Mutating an antibody Fv against a GCR1-like domain protein

The target was a transcription activator GCR1-like domain-containing protein from leotiomyceta, possibly a single domain of it: MAANILSQYSGFQHDPNAPILEEFQRLAALRGWKAGSKRYKTTLRTCLQAESRELFRSDGRLDALQQLCRDVGVHPTPETITSCRKALQNVNVNIIDLIDSRRCGSAVETFRTRVALRNYSKMQGKIYPKQWAKSDDAIRNLLIRMW

The starting binder was an antibody Fv: VH: DVQLQESGPSLVKPSQTLSLTCSVTGDTRGIGGWSWIRKFPGNRLEYMGFVNILDSTAYNPSLKSRISITRDTSKNQYYLDLNSVTTEDTATYYCANALLEYWGQGTLVTVSA VL: DIVLTQSPATLSVTPGNSVSLSCRASQSILNFLHWYQQKSHESPRLLIKYATKRMSGIPSRFSGSGSGTDFTLSINSVETEDFGMYFCQQSYSLNLTFGGGTKLEIK

Here is the predicted structure of the unmutated complex.
């Protein structure tokens, strides 16, 4: 079971079924971390990396890629790894929304353009660290295009 | 079913700071930012700016030197401060979520001596 | 700033007839155009997002079309509750801007 970094903080009652950024903000408020501080940014990055690990490990697994296609509304579901990857390369979706759909079943909105996704992400505060998005994980093209 | 309610003074003197509060009730899950918009006499709408869940802001360039939008997550409130007001700042002020899907009822603020 | 020009400024219509409202952007905004209705003493209500996506609870007589610089809100068979102001708004830039509005009134 992947360790949930938020559950490791004494005095914080983490809800694993709540949206990840709302839980992080509750923790940050409890601990007095100011937005923009090094502690805040580093902990947020680590938290998002841990929550997104399964999304990044979908590459090379047909059933995991097929589920990702269904999650983002690719229909009909492609039957091969190659066709799943091809279908996903043109999907614009926020990675934090994908994390939350797995956590609490929230809806995942897709966007026609990368500009729409970027503006949505900034207005909603759903920014995923670019350094981590460049890793060689299962949905690389999808994740890289969402920043 | 998110409800937003603006509160604050209805009359402000020129050169003072206009300060408004938006109180949010209901289910805010998935809402990551909050905006202020104003409507001038004559039905012209002006976007003022937003603050998001990471406390990042973007402001209308015409207001950038005078505006501050902040929030308090423990109270589910967010705030507008507009410095050095003039009679041209008389408007109905609305709070909304950042995507402008849910709006408050609006509050008329008159700036006059 | 991205300027949105709405026309006509006022549109008089007999209920049951159909109308089209125009919004023109000063530069391409792709599909980042949204339509609002505001009745007297009410807050704006989002009707259409991203040029064509009707919001939940909005009657099917409302539809949006267009992309780039030219956008249209269509109301088929106008009902008496539809009278009021209509605004377009762009989100292509984070400096969001609104059109000047079209007043839909009873003929």
């Amino acid at each position: 079971m992947a360790a949930n970094i938020l559950s490791q903080y004494s005095g914080f009652q983490h809800d694993p079924n709540a949206p990840i950024l709302e839980e992080f903000q509750r923790l940050a408020a409890l601990r007095g971390w100011k937005a923009g501080s090094k502690r805040y940014k580093t902990t947020l990055r680590t938290c998002l990396q841990a929550e997104s690990r399964e999304l990044f490990r979908s590459d090379g697994r047909l059933d995991a890629l097929q589920q990702l296609c269904r999650d983002v509304g690719v229909h009909p579901t492609p039957e091969t790894i190659t066709s799943c990857r091809k279908a996903l390369q043109n999907v614009n979706v926020n990675i934090i929304d994908l994390i939350d759909s797995r956590r609490c079943g929230s809806a995942v909105e897709t966007f026609r353009t990368r500009v729409a996704l970027r503006n949505y992400s900034k207005m909603q505060g759903k920014i995923y660290p670019k350094q981590w998005a460049k890793s060689d994980d299962a949905i690389r093209n999808l994740l890289i295009r969402m920043w | 079913d998110v409800q937003l309610q603006e509160s604050g003074p209805s009359l402000v003197k020129p050169s003072q700071t206009l300060s408004l509060t938006c109180s949010v009730t209901g289910d805010t899950r998935g809402i990551g930012g909050w905006s202020w918009i104003r409507k001038f006499p004559g039905n012209r709408l002006e976007y003022m700016g937003f603050v998001n869940i990471l406390d990042s802001t973007a402001y209308n360039p015409s207001l950038k030197s005078r505006i501050s939008i902040t929030r308090d997550t423990s109270k589910n409130q967010y705030y507008l401060d507009l410095n050095s007001v003039t009679t041209e700042d008389t408007a109905t002020y609305y709070c909304a979520n950042a995507l402008l899907e849910y709006w408050g009822q609006g509050t008329l603020v008159t700036v006059s001596a | 700033d991205i300027v949105l020009t709405q026309s006509p400024a006022t549109l008089s219509v007999t209920p049951g007839n159909s109308v089209s409202l125009s919004c023109r952007a000063s530069q391409s905004i792709l599909n980042f155009l949204h339509w609002y209705q505001q009745k007297s003493h009410e807050s704006p209500r989002l009707l259409i997002k991203y040029a064509t996506k009707r919001m939940s609870g909005i009657p099917s007589r409302f539809s949006g079309s267009g992309s780039g610089t030219d956008f249209t809100l269509s109301i088929n068979s106008v009902e008496t509750e539809d009278f009021g102001m209509y605004f377009c708004q762009q989100s292509y830039s984070l400096n969001l801007t609104f059109g000047g509005g079209t007043k839909l009134e009873i003929k």

The site combined helical residues, including L21, E22, Q25 and V115 to Q124, with loop residues such as E109 to T113, G125 and K126. The heavy chain lay against K122 to G125 and around Q25, while the light chain covered the stretch from E109 to M123. Binder residues carry H: or L:, target residues have no prefix, and numbering is sequential along each chain. Every structure and binding outcome here was computed rather than measured.

The first step examined H:A58→Q in CDR-H2, and the predicted result was a gain over the starting design. Neither side chain held a steady contact with the target. Elsewhere, H:R29 settled against P19 and L:K53 lost its salt bridge to E109, which left the gain without a clear explanation. This variant became the running best.

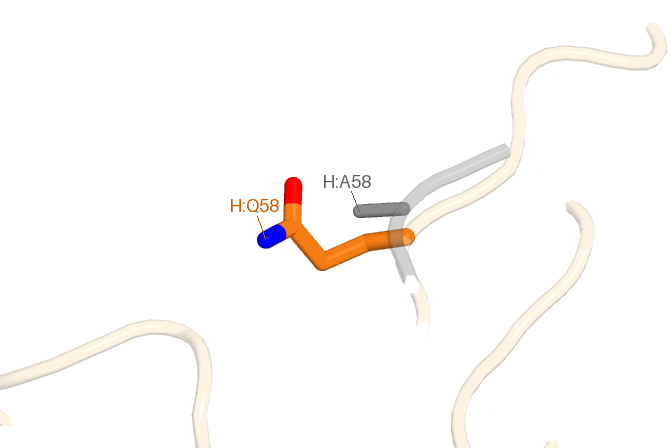
H:A58→Q, with no target residue near enough to draw; close-ups show the old side chain in gray, the new in orange and target residues in blue. Here and below, any dashes link polar atoms that lie close in one sampled model; the text follows the consensus of the predictions, so the two can differ.

The binder was next altered by H:G32→P in CDR-H1, and its modelled grip stayed about as it was. Glycine had only grazed M123 to G125, whereas the proline ring rested on Q124 and K126. H:N52 also gained contact with Q124, but the H:G30 backbone lost its hydrogen bond to that residue. New packing may have offset lost bonding. The mutation was not kept.

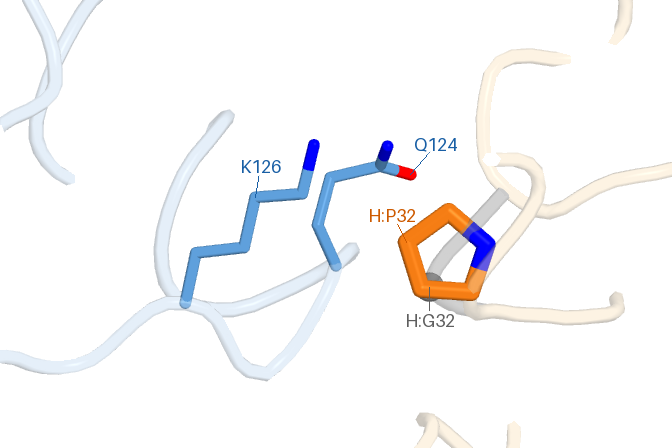
H:G32→P with target Q124 and K126.

Variant H:G33→R, also in CDR-H1, showed a large loss in predicted affinity. The glycine had sat at the edge of contact with M123 and Q124, and with arginine the complex could not be modelled reliably. A glycine with few contacts can still matter by leaving room, and a long, charged side chain probably did not fit. The running best stood.

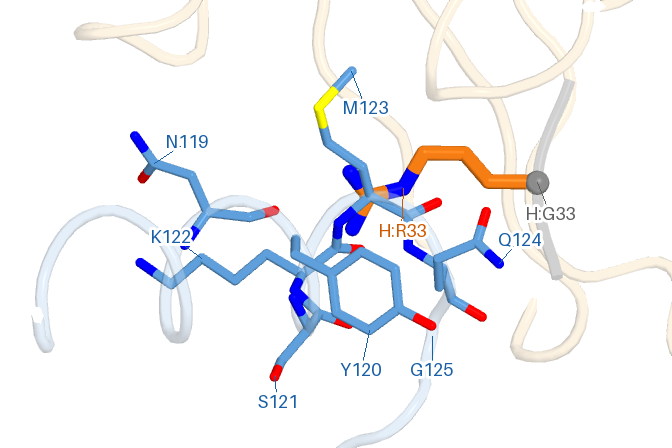
H:G33→R laid onto the earlier design's pose, with target N119 to G125.

H:L54→R in CDR-H2 together with L:L94→E in CDR-L3 was predicted to reduce affinity sharply. H:L54 had lain against G125, and L:L94 against N119, K122 and M123. The variant had no dependable placement on the target. Both mutations put a charge where a nonpolar side chain had packed, which can be costly when water is excluded, but their effects could not be separated here. Both were dropped.

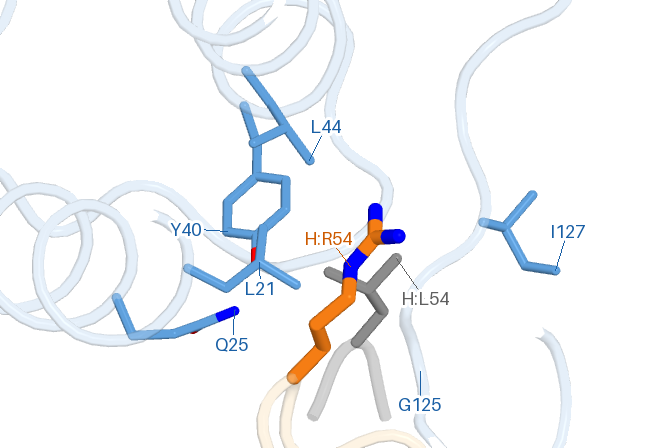
H:L54→R with target L21, Q25, Y40, L44, G125 and I127.

H:L54→K was then examined alone, and the computed result was a large loss relative to the running best. Leucine's contact with G125 gave way to an uncertain binding geometry. A long, positive side chain seemed ill suited to this spot near Y40 and L44, so arginine might have sufficed to spoil the previous pair. Leucine stayed.

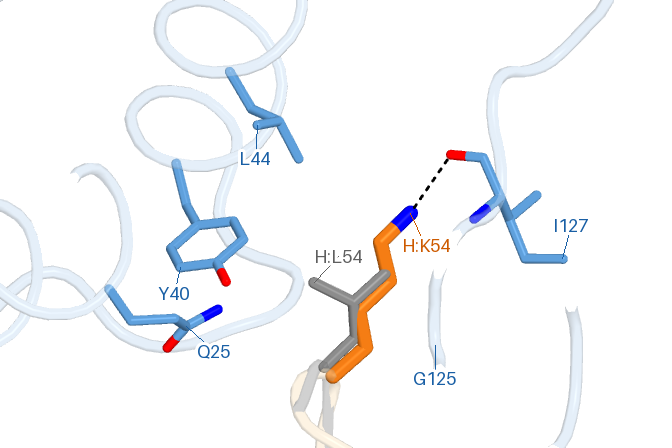
H:L54→K with target Q25, Y40, L44, G125 and I127.

The binder was altered by H:G33→Y, and its predicted grip loosened greatly. Glycine's faint contact with M123 and Q124 was again replaced by an unreliable model. Since neutral tyrosine fared like charged arginine, bulk or the loss of glycine's backbone freedom was a likelier cause than charge. Glycine was retained.

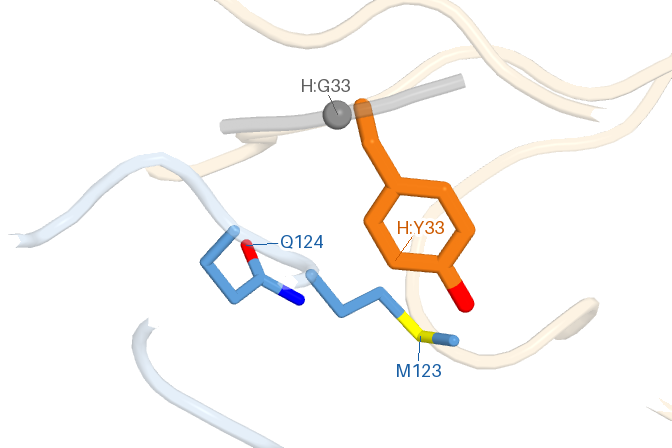
H:G33→Y with target M123 and Q124.

The variant combining H:T28→K in CDR-H1 with L:N31→Y in CDR-L1 showed a gain in predicted affinity. H:K28, like the threonine, only skimmed E22. L:N31 had leaned on R112, whereas tyrosine lay against R112 and T113 and hydrogen-bonded to the backbone of both. The H:G30 backbone lost its bond to E22. An aromatic ring with a hydroxyl suits an exposed loop, making tyrosine the plausible contributor, though it was not tested alone. Both mutations entered the running best.

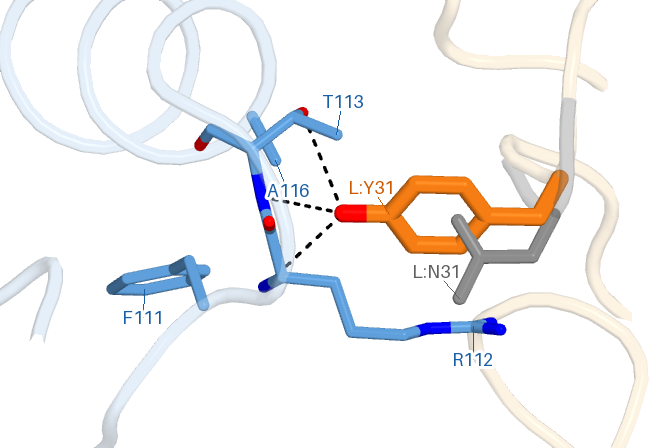
L:N31→Y with target F111, R112, T113 and A116.

H:G32→P paired with L:Y50→K in CDR-L2 was predicted to reduce affinity by a wide margin. Proline traded a backbone hydrogen bond to Q124 for packing against it. L:Y50 had bonded through its backbone to R112, while lysine instead met E109 in a salt bridge. H:R29 left P19, and H:G30 lost its backbone bonds to Q124 and K126. Proline had been tolerated earlier, which cast suspicion on lysine, but the background had since changed. The new salt bridge did not rescue the pair, and neither was kept.

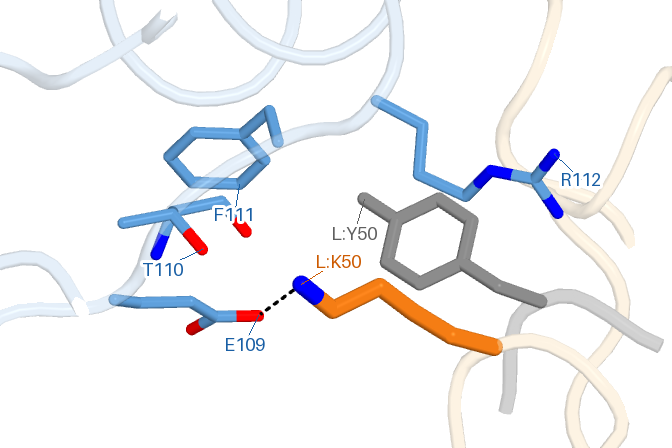
L:Y50→K with target E109, T110, F111 and R112.

Binding was examined for H:G30→K in CDR-H1 with H:N52→W in CDR-H2, and the predicted result was a steep loss. The H:G30 backbone had bonded to Q124 and K126, while H:N52 had bonded to the K122 backbone and nestled against Q124 and G125. No trustworthy arrangement emerged for the variant. Larger side chains may have crowded these close polar contacts, though neither could be blamed individually. Both were discarded.

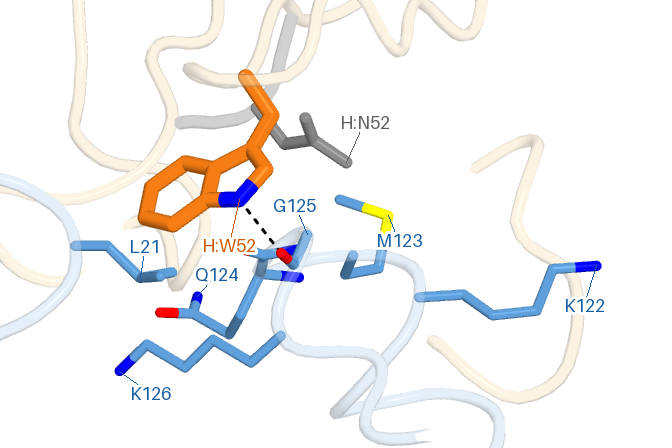
H:N52→W with target L21 and K122 to K126.

The binder was altered by L:F32→V in CDR-L1, and its modelled grip tightened. Phenylalanine had covered V115 and A116, while valine scarcely reached A116. Its neighbours gained, however: L:L30 met T113 and L:Y31 met A116, although the tyrosine lost its bond to the T113 backbone. H:G30 exchanged its backbone bond to K126 for one to E22. The smaller side chain perhaps let the whole loop seat better. Valine joined the running best.

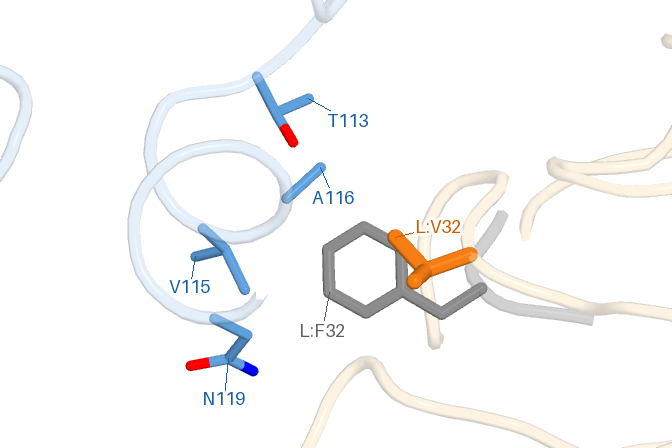
L:F32→V with target T113, V115, A116 and N119.

Variant H:G30→N showed essentially no change in predicted affinity. The backbone hydrogen bond at this position moved from E22 to Q124, while H:N52 lost contact with Q124 and H:I53 with E22. Bonding through the main chain may explain why a modest side chain made little difference. The running best kept glycine.

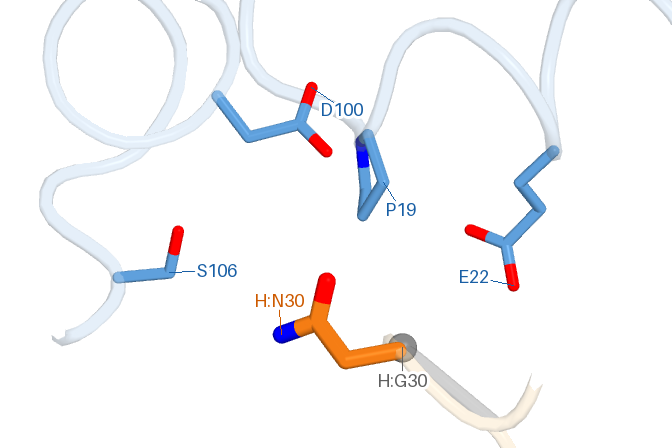
H:G30→N with target P19, E22, D100 and S106.

The framework mutation L:K49→W was predicted to roughly preserve affinity. Lysine had formed a salt bridge with E109, which tryptophan hardly reached. That bridge apparently added little, as is common where water competes for the charges. The mutation was not adopted.

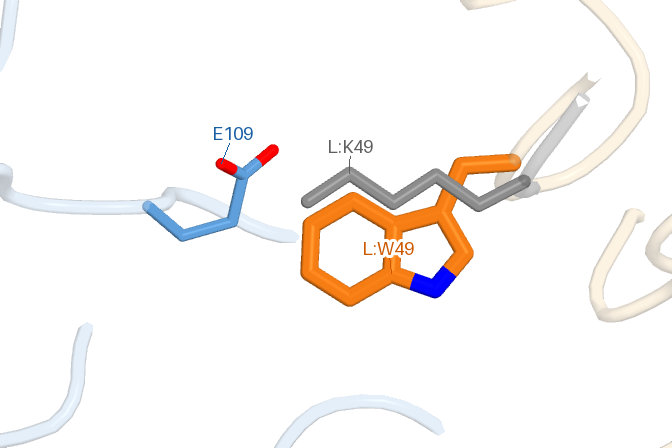
L:K49→W with target E109.

Binding was examined for H:L54→A, and the computed result was near parity with the running best. Leucine had packed against L44 and G125, while alanine merely brushed G125, and H:N52 lost contact with Q124. Leucine's packing thus seemed dispensable, suggesting that lysine had suffered from what it introduced, its charge or length. Leucine remained.

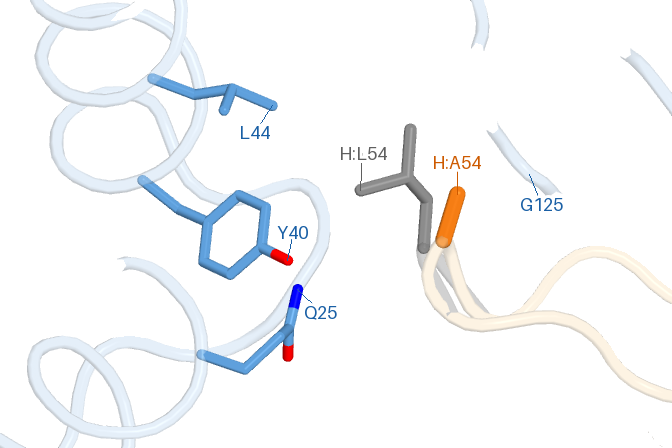
H:L54→A with target Q25, Y40, L44 and G125.

The binder was altered by H:K28→E, and its predicted grip was much the same. Both side chains made only marginal contact with E22. Indifference to a charge reversal suggested a peripheral position, and indirectly supported L:Y31 as the source of the earlier paired gain. Lysine was left in place.

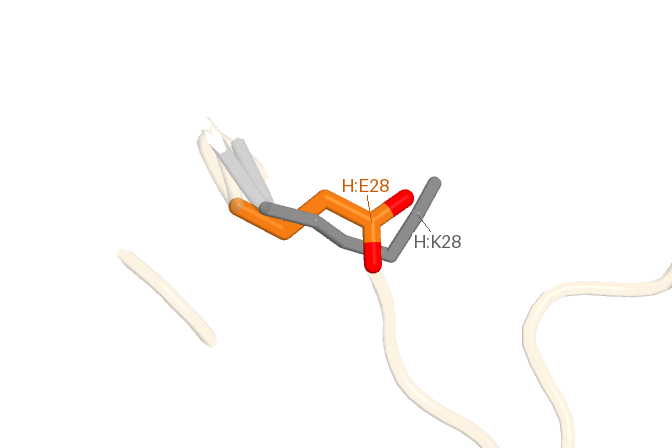
H:K28→E, with no target residue near enough to draw.

Variant H:L99→E in CDR-H3 showed about the same predicted affinity as the running best. Leucine had packed on Y120 and Q124. Glutamate kept only the Y120 contact and brought its negative charge near that of E109, while L:Y31 lost touch with A116. These changes looked unfavourable, and the contacts did not explain why they were tolerated. The mutation was not carried forward.

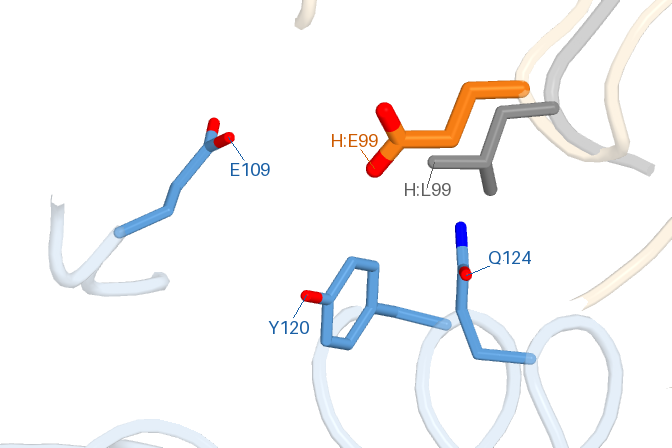
H:L99→E with target E109, Y120 and Q124.

The best design overall carried H:T28→K, H:A58→Q, L:N31→Y and L:F32→V. It had a confidently modelled interface and was predicted to bind far better than the start.

Its sequence was: VH: DVQLQESGPSLVKPSQTLSLTCSVTGDKRGIGGWSWIRKFPGNRLEYMGFVNILDSTQYNPSLKSRISITRDTSKNQYYLDLNSVTTEDTATYYCANALLEYWGQGTLVTVSA VL: DIVLTQSPATLSVTPGNSVSLSCRASQSILYVLHWYQQKSHESPRLLIKYATKRMSGIPSRFSGSGSGTDFTLSINSVETEDFGMYFCQQSYSLNLTFGGGTKLEIK

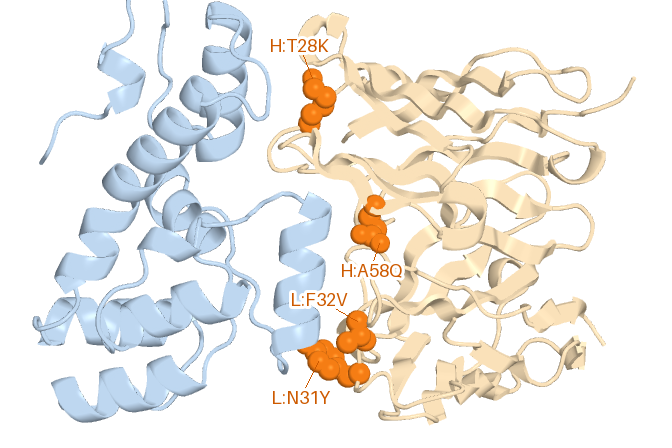
The whole final complex, with the target in pale blue, the binder in pale orange and side chains that differ from the start as orange spheres.

For this target, the predictions favored a binder that closely enclosed N119 to G125. Nonpolar H:F50, H:A98, L:L94 and L:L96 surrounded M123, small polar H:N52 bonded to the K122 backbone, and the L:S91 and L:Y92 backbones bonded to N119. H:I53 covered L21, E22 and Q25. Most of these were never varied alone, so their importance was inferred from the structures. Around R112 to A116, the models preferred an aromatic, hydrogen-bonding L:Y31 beside a compact L:V32. They also favored glutamine at H:58, for no evident reason.

The predictions favored keeping glycine at H:33 and an uncharged leucine or alanine at H:54, avoiding bulk at the former and long positive side chains at the latter. They also argued against enlarging H:30 and H:52 together, and against pairing H:P32 with L:K50. Positions H:28, H:99 and L:49 tolerated the substitutions tried, and charge pairing with E22 or E109 brought no clear predicted benefit.